# Fitting a nanobody to a viral minor tail protein

A proline sits in a loop of this viral minor tail protein, with an isoleucine and a leucine close by. This oily patch is one part of the binding site, which also takes in arginine-bearing loops, stretches of strand and an acidic helical segment. The binder is a 115-residue nanobody. All structures here are computed, and each change in binding is a model's judgment of a predicted interface, not a measurement.

Target sequence: MAVFKKTEIVDGRQFTGGAQNGTNLVQWILSGGGQAMWYSAYRKAPESIVLNRSISPLGFDKVYVGDWIIRKQDGEFIALRPQDLDSEGYEIQ

Starting nanobody: QVQLVESGGGLVQAGGSLRLSCAASGFTVSTSSMYWYRQAPGKEREWVAAINAYEGSTEYADSVKGRFTISRDNAKNTVYLQMNSLKPEDTAVYYCYVALRGEYWGQGTQVTVSA

In silico complex, binder last:
């Protein structure tokens, strides 16, 4: 039995906040075949990007300022908290 | 490594209560949406409850509303499912779930509710 490791390079972009950054990220996701929408802060809810994901039971994940959006090799867009990048196997280049 | 470990299942009479625990490692529970699913014998796995990242708002399947409560202890990186007024129909293997890079499931804990 042999154990193999494969390293892949993917595009990741940080949500830094504000309408320009948020809508630029949404446009990037849309152009890559994903679905997302940016929402400004409202009442007690902080600004967010709602990222559609079929494996989430509610159909989406919320992306908050500081989070990273990553386009996986299979084309799926995901969101990860900065502190979770390493454990999920991602390293910023 | 992301890992989810459920515990607290067992045999209980109808009308009774149990609390399930899901100990998480390799990611932060407080900043992740966390979920409970269950699978009864011969049935598809079904969603039961959710606790949303950060603000911690909760959602429930209609079949368990008012009887089950999802909660978390962020200091222990643990999610709970308090199950009250249990019915034989609640008999299932209960799974903790998180969607990060991909799907992550615990091993499951058996809950059996006798009449």

Residues are numbered sequentially along each chain, not by an antibody scheme. Every swap is made in the nanobody, and each design is built on and compared with the current lead, initially the starting sequence.

Design 1. N52D with R101K leaves predicted binding about the same. In CDR2, Asn52 only grazes the target's Leu58, whereas Asp52 forms a salt bridge with target Lys62 and a hydrogen bond to Tyr64. In CDR3, Lys101 keeps the arginine's packing against target Ile78, Glu88 and Tyr90, but its backbone no longer bonds to Glu88. The binder's Leu100 also picks up target Leu80. Gains and losses may cancel, and the starting sequence remains the current lead.

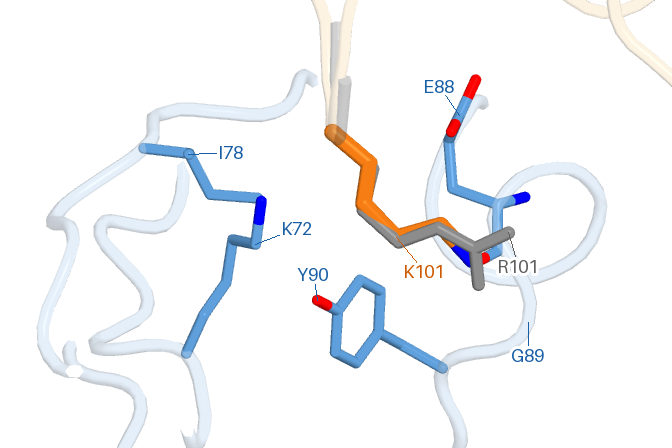
R101K beside target Lys72, Ile78, Glu88 and Tyr90, with the old side chain in gray, the new one in orange and the target's residues in blue. These views use one predicted model apiece and draw its polar contacts as dashes; the discussion ignores those that don't recur across predictions.

Design 2. L100Y and E103D, both in CDR3, make a far poorer predicted binder. In the current lead, Leu100 rests on target Glu88 and bonds to Arg53 through its backbone, while Glu103 lies against target Ile55. The variant has no reliable placement on the target, so its new contacts are unknown. Tyrosine may be too bulky, or aspartate too short.

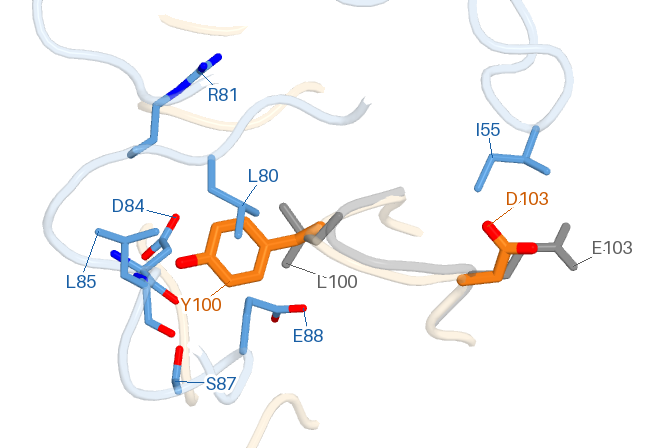
L100Y and E103D overlaid on the lead's pose, near target Ile55, Leu80 and Glu88.

Design 3. Y54E plus L100D is expected to hurt badly, and the model cannot settle on a complex. The CDR2 ring of Tyr54 normally lies against target Tyr64 and Arg81, and glutamate offers no such flat surface. Asp100 would put a negative charge where leucine touches the target's acidic Glu88. Either could explain the loss.

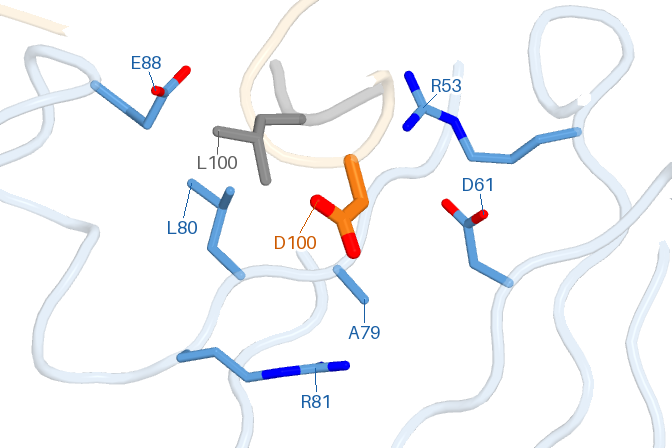
L100D placed on the lead's pose, among target Arg53, Leu80, Arg81 and Glu88.

Design 4. With S33N and E103D, the nanobody is a much poorer predicted binder, and its position becomes uncertain. Ser33 in CDR1 has no steady target contact to lose, though a larger residue might crowd the interface. Aspartate at 103 keeps the charge but shortens the chain that reaches target Ile55. It also appears in design 2, which casts suspicion on it without isolating it.

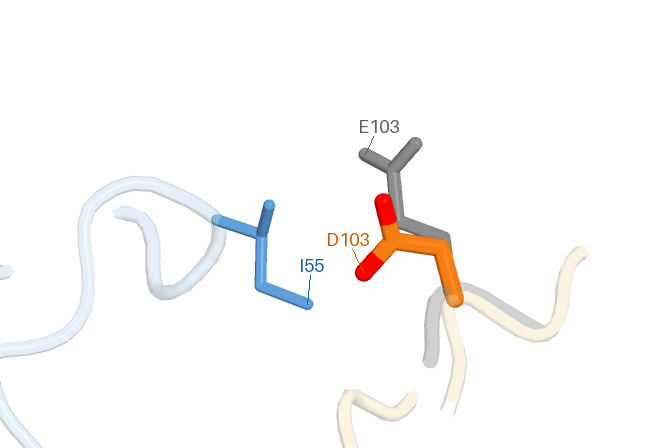
E103D superimposed on the lead's pose, next to target Ile55.

Design 5. T28F, Y54F and Y104E together are expected to hurt a great deal, leaving no dependable pose to inspect. In the current lead, the Thr28 backbone bonds to target Asp84, Tyr54 packs against Tyr64 and Arg81, and Tyr104 both touches and hydrogen-bonds to Glu88. Glutamate at 104 looks especially awkward, since it would replace a hydrogen-bond donor with a charge that Glu88 repels. The other swaps may contribute too.

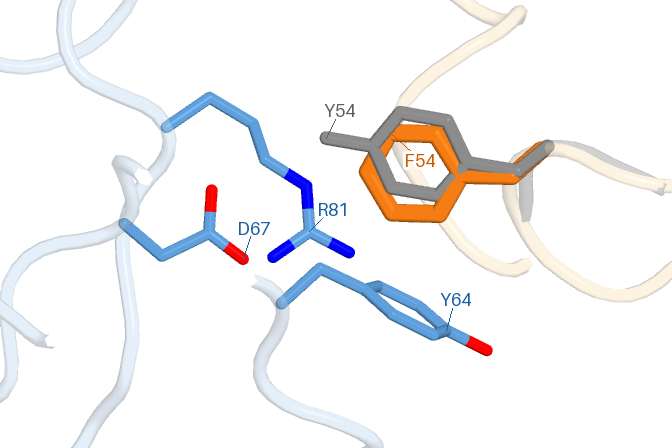
Y54F overlaid on the lead's pose, with target Tyr64, Asp67 and Arg81.

Design 6. Combining T28N, Y35S and R101K gives a far poorer predicted binder with no convincing docked position. The swaps alter Thr28 by target Asp84, remove the Tyr35 ring from target Pro57 and replace the arginine by Glu88. Lys101 is tolerated in design 1, so it is unlikely to be the whole cause, but the old contacts cannot say more.

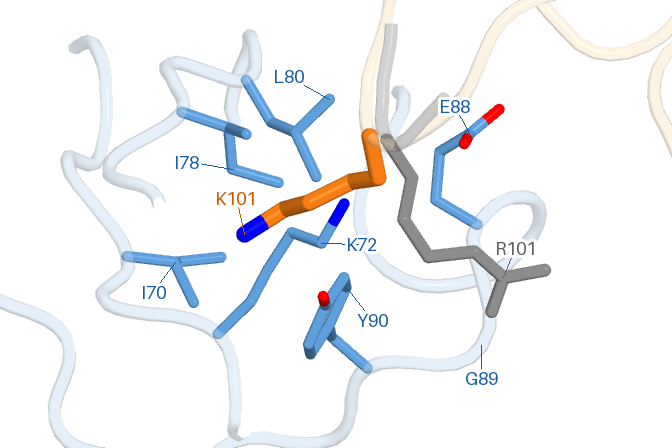
R101K set on the lead's pose, near target Lys72, Ile78, Glu88 and Tyr90.

Design 7. The CDR1 swaps T31I and Y35F are expected to hurt severely, and the model loses track of where the nanobody sits. Thr31 touches target Arg81, bonds to it through the backbone and also hydrogen-bonds to Gln83. Isoleucine has no hydroxyl to offer these polar neighbors. Phe35 retains the kind of ring that meets Pro57, so position 31 is a plausible but unproven cause.

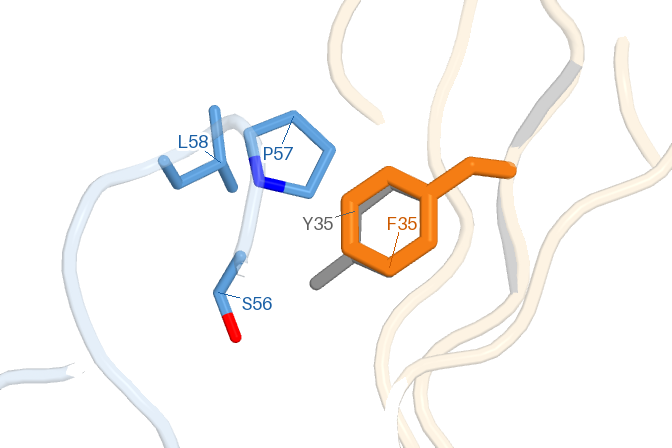
Y35F laid over the lead's pose, beside target Ser56, Pro57 and Leu58.

Design 8. A53E with E103V yields a much poorer predicted binder whose contacts cannot be read with any certainty. The binder's Ala53, in CDR2, just brushes target Arg81. A glutamate there might seem a natural partner, but it also needs much more room. Valine at 103 is oily enough for target Ile55, yet may lack the reach of glutamate.

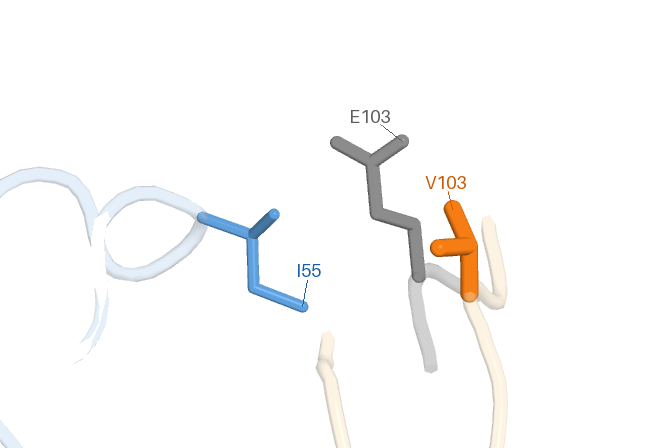
E103V overlaid on the lead's pose, by target Ile55.

Design 9. A99E and R101F are expected to hurt sharply, and no trustworthy complex emerges. Both disturb CDR3, where little Ala99 nestles against target Ile55 and Arg101 lies along Ile78, Glu88 and Tyr90. Glutamate would bring bulk and charge to an oily contact. Phenylalanine would remove a flexible, positive side chain from beside Glu88.

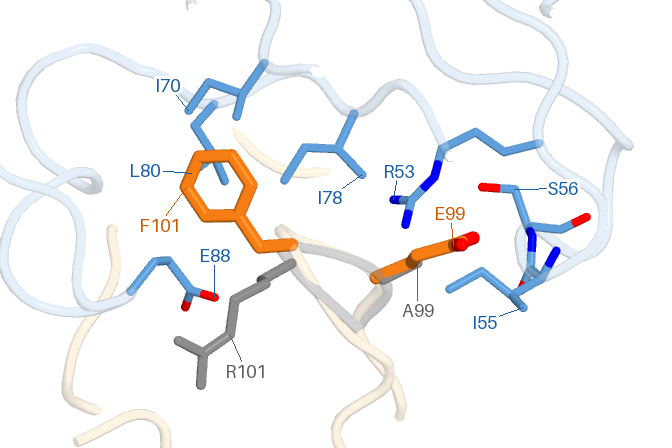
R101F and A99E placed on the lead's pose, among target Arg53, Ile55, Ile78 and Glu88.

Design 10. N52Q plus E103W is a far poorer predicted binder, again without a well-defined pose. Glutamine lengthens a residue that hardly reaches target Leu58, and tryptophan brings a large ring system to Ile55. Shorter, branched and bulky replacements for Glu103 have now all fared poorly, although always alongside another swap.

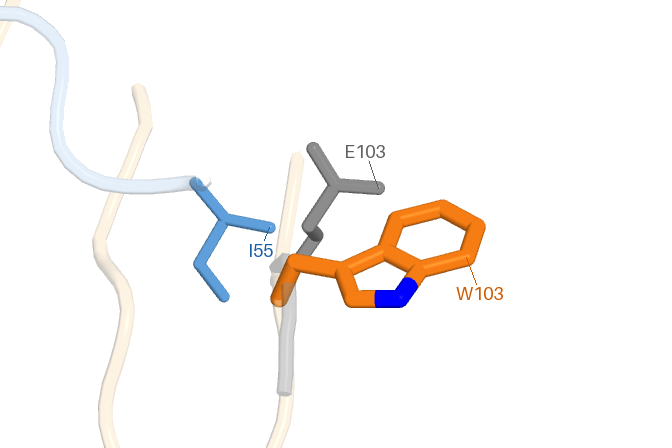
E103W superimposed on the lead's pose, next to target Ile55.

Design 11. Y35S with N52D makes a better predicted binder. Ser35 still touches target Pro57, while Asp52 packs against Leu58 and forms a salt bridge with Lys62. The surrounding contacts shift: the binder's Ser33 meets Pro57, Ala50 meets Leu58 and Tyr97 packs against Ile55, as framework Tyr37 and Trp47 give up their packing on Pro57. Removing the large ring may let this target loop settle differently among the CDRs. Neither swap earns sole credit, since Asp52 appears in the neutral design 1 and Ser35 in the poor design 6. Both are carried forward in what is now the current lead.

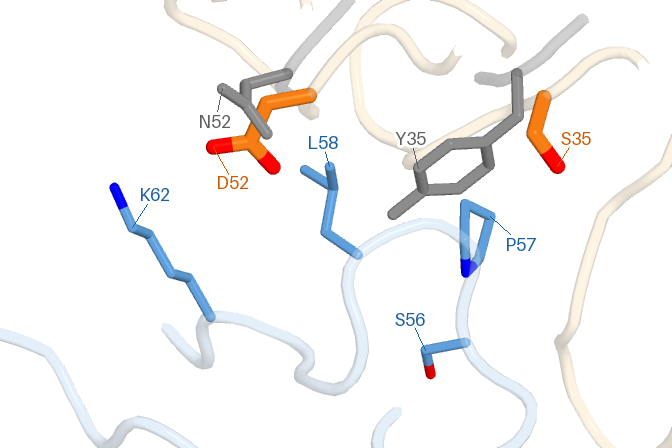
Y35S and N52D with target Ser56, Pro57, Leu58 and Lys62.

Design 12. G26L, E55T and R101Y are expected to hurt greatly, and the model cannot place the variant reliably. Gly26 in CDR1 bonds to target Ser87 through its backbone, and the binder's Glu55 only skims target Lys62. Arg101 is far more involved, with backbone bonds to Arg53, Lys72 and Glu88 as well as its packing. As in design 9, an uncharged ring may be a poor substitute there.

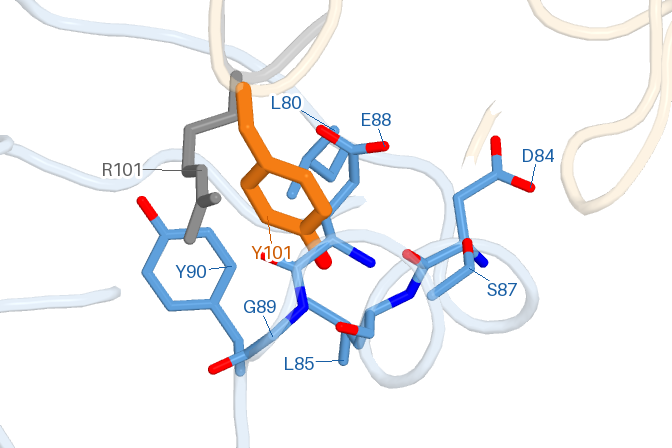
R101Y overlaid on the lead's pose, near target Asp84, Ser87, Glu88 and Tyr90.

Design 13. A50L, Y54L and Y97W produce a much poorer predicted binder. Leu50 keeps the alanine's contacts with target Pro57 and Leu58. Leu54 still touches Tyr64 but loses the tyrosine's packing and hydrogen bond with Arg81. Trp97 spreads across Ile55, Ser56 and Pro57, at the cost of the hydrogen bond to the Ile55 backbone. Elsewhere, the binder's Trp47 regains packing on Pro57 and Asp52 bonds to Tyr64, but Ser33 and Ser35 leave Pro57 and Asp52 leaves Leu58. The added bulk may push the target loop out of its closer fit.

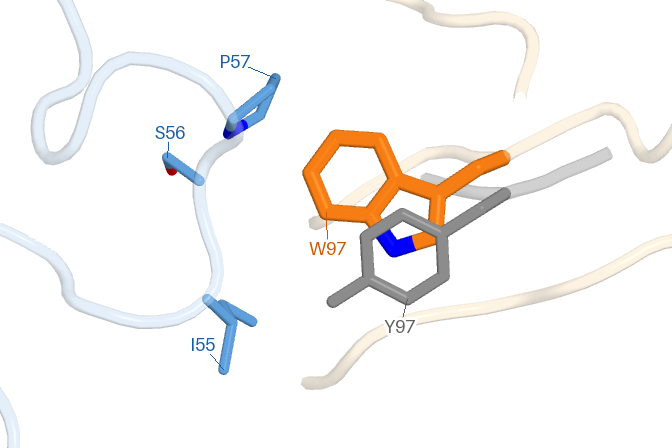
Y97W against target Ile55, Ser56 and Pro57.

Design 14. G26L, S35T and Y54F are expected to hurt heavily. Leu26 keeps the backbone bond to target Ser87, Thr35 still touches Pro57, and Phe54 still packs against Tyr64 and Arg81, though it no longer hydrogen-bonds to Arg81. The binder's Ala50 loses Leu58, and Leu100 loses Leu80. These modest changes do not fully explain so large a drop.

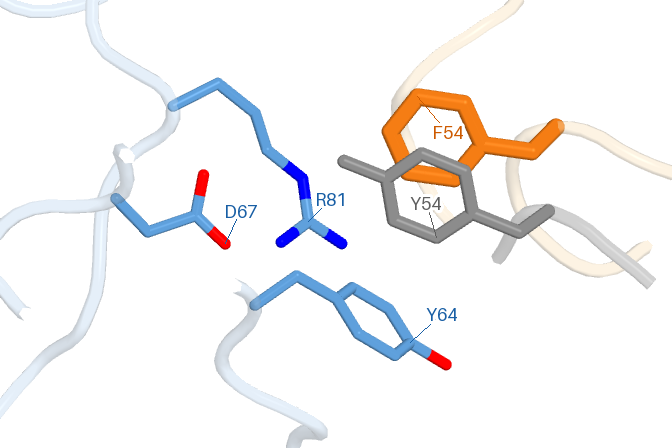
Y54F beside target Tyr64, Asp67 and Arg81.

Design 15. S32N, R101K and G102R give a better predicted binder. Where Ser32 in CDR1 scarcely reaches target Asp84, the longer Asn32 hydrogen-bonds to it. Lys101 keeps its hydrogen bonds with Lys72 and Glu88 and its packing on Glu88 and Tyr90, but lets go of Arg53 and Ile78. Arg102 makes only glancing contact with Arg53 and Glu88, though its charge may suit the acidic helix. The Asn32 bond is the clearest new contact, but no design tests it alone. All three swaps join the current lead.

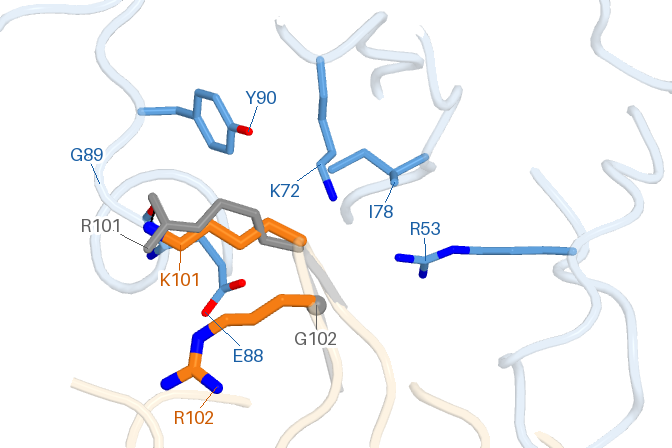
R101K and G102R among target Arg53, Lys72, Ile78, Glu88 and Tyr90.

Design 16. D52I with A99Y is a far poorer predicted binder, with no clear position on the target. Asp52 packs against target Leu58 in the current lead, and isoleucine would make that spot oilier but uncharged. Ala99 touches Ile55 and bonds to Arg53 through its backbone. Tyrosine may simply not fit there, which would also suit the result with glutamate in design 9.

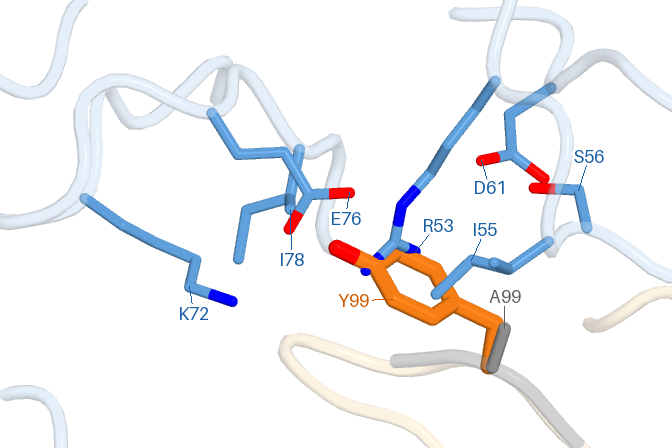
A99Y laid over the lead's pose, near target Arg53, Ile55, Ser56 and Lys72.

Design 17. S35N and Y97F are expected to hurt substantially, and the bound arrangement becomes uncertain. Asparagine puts a larger polar group where Ser35 meets target Pro57. Phenylalanine keeps the ring that packs against Ile55 and Pro57, but lacks the hydroxyl to bond with the Ile55 backbone. That bond is also missing in design 13, hinting that it matters.

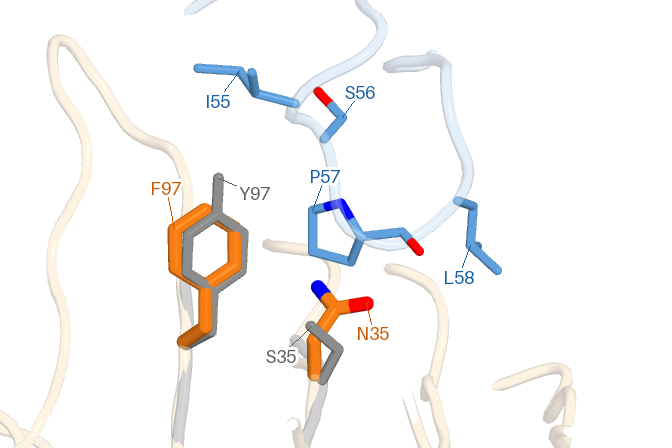
Y97F and S35N overlaid on the lead's pose, with target Ile55, Ser56, Pro57 and Leu58.

The best overall is design 15, carrying S32N, Y35S, N52D, R101K and G102R. It is a far better predicted binder than the start, and the model is confident in its interface.

Final nanobody: QVQLVESGGGLVQAGGSLRLSCAASGFTVSTNSMSWYRQAPGKEREWVAAIDAYEGSTEYADSVKGRFTISRDNAKNTVYLQMNSLKPEDTAVYYCYVALKREYWGQGTQVTVSA

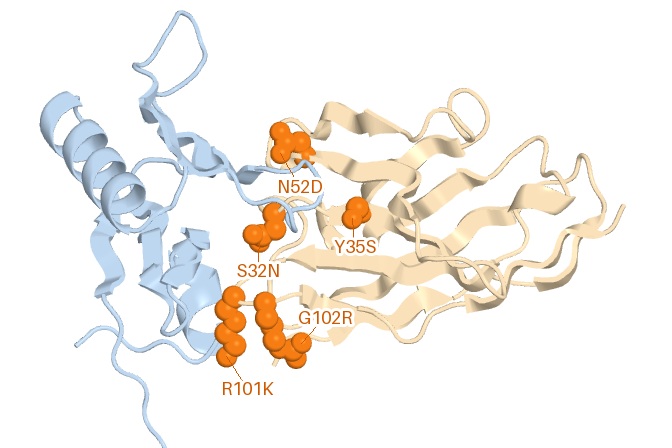
The whole final complex, with the target in pale blue, the binder in pale orange and the side chains that differ from the start as orange spheres.

So what does this target want? Every design combines swaps, so the lessons for single positions are inferences. Around the target's Ile55, Pro57 and Leu58, the predictions favor small binder residues: Ser33, Ser35, Ala50 and Ala99. They are joined by Tyr97, which supplies both a ring and a hydrogen bond to the target backbone, and by Glu103, which reaches Ile55. Aspartate suits position 52 when paired with Ser35, although in the final complex it packs against Leu58 without the earlier salt bridge. Tyrosine remains the preferred residue at 54, against target Tyr64 and Arg81.

Along the target's acidic helical segment, the predictions favor hydrogen-bond donors and positive charge: Asn32 for Asp84, and Tyr104 with a lysine or arginine at 101 for Glu88. Leu100 provides packing against Leu80 and Glu88. Backbone bonds from binder positions 26, 31 and 99 to 101 tie down CDR1 and CDR3, so the shape of those loops is probably worth preserving.

The predictions argue against extra bulk at 50 and 99, rings at 101, new acids facing Glu88, and replacing Thr31, Tyr54, Tyr97 or Glu103, even with a close chemical relative.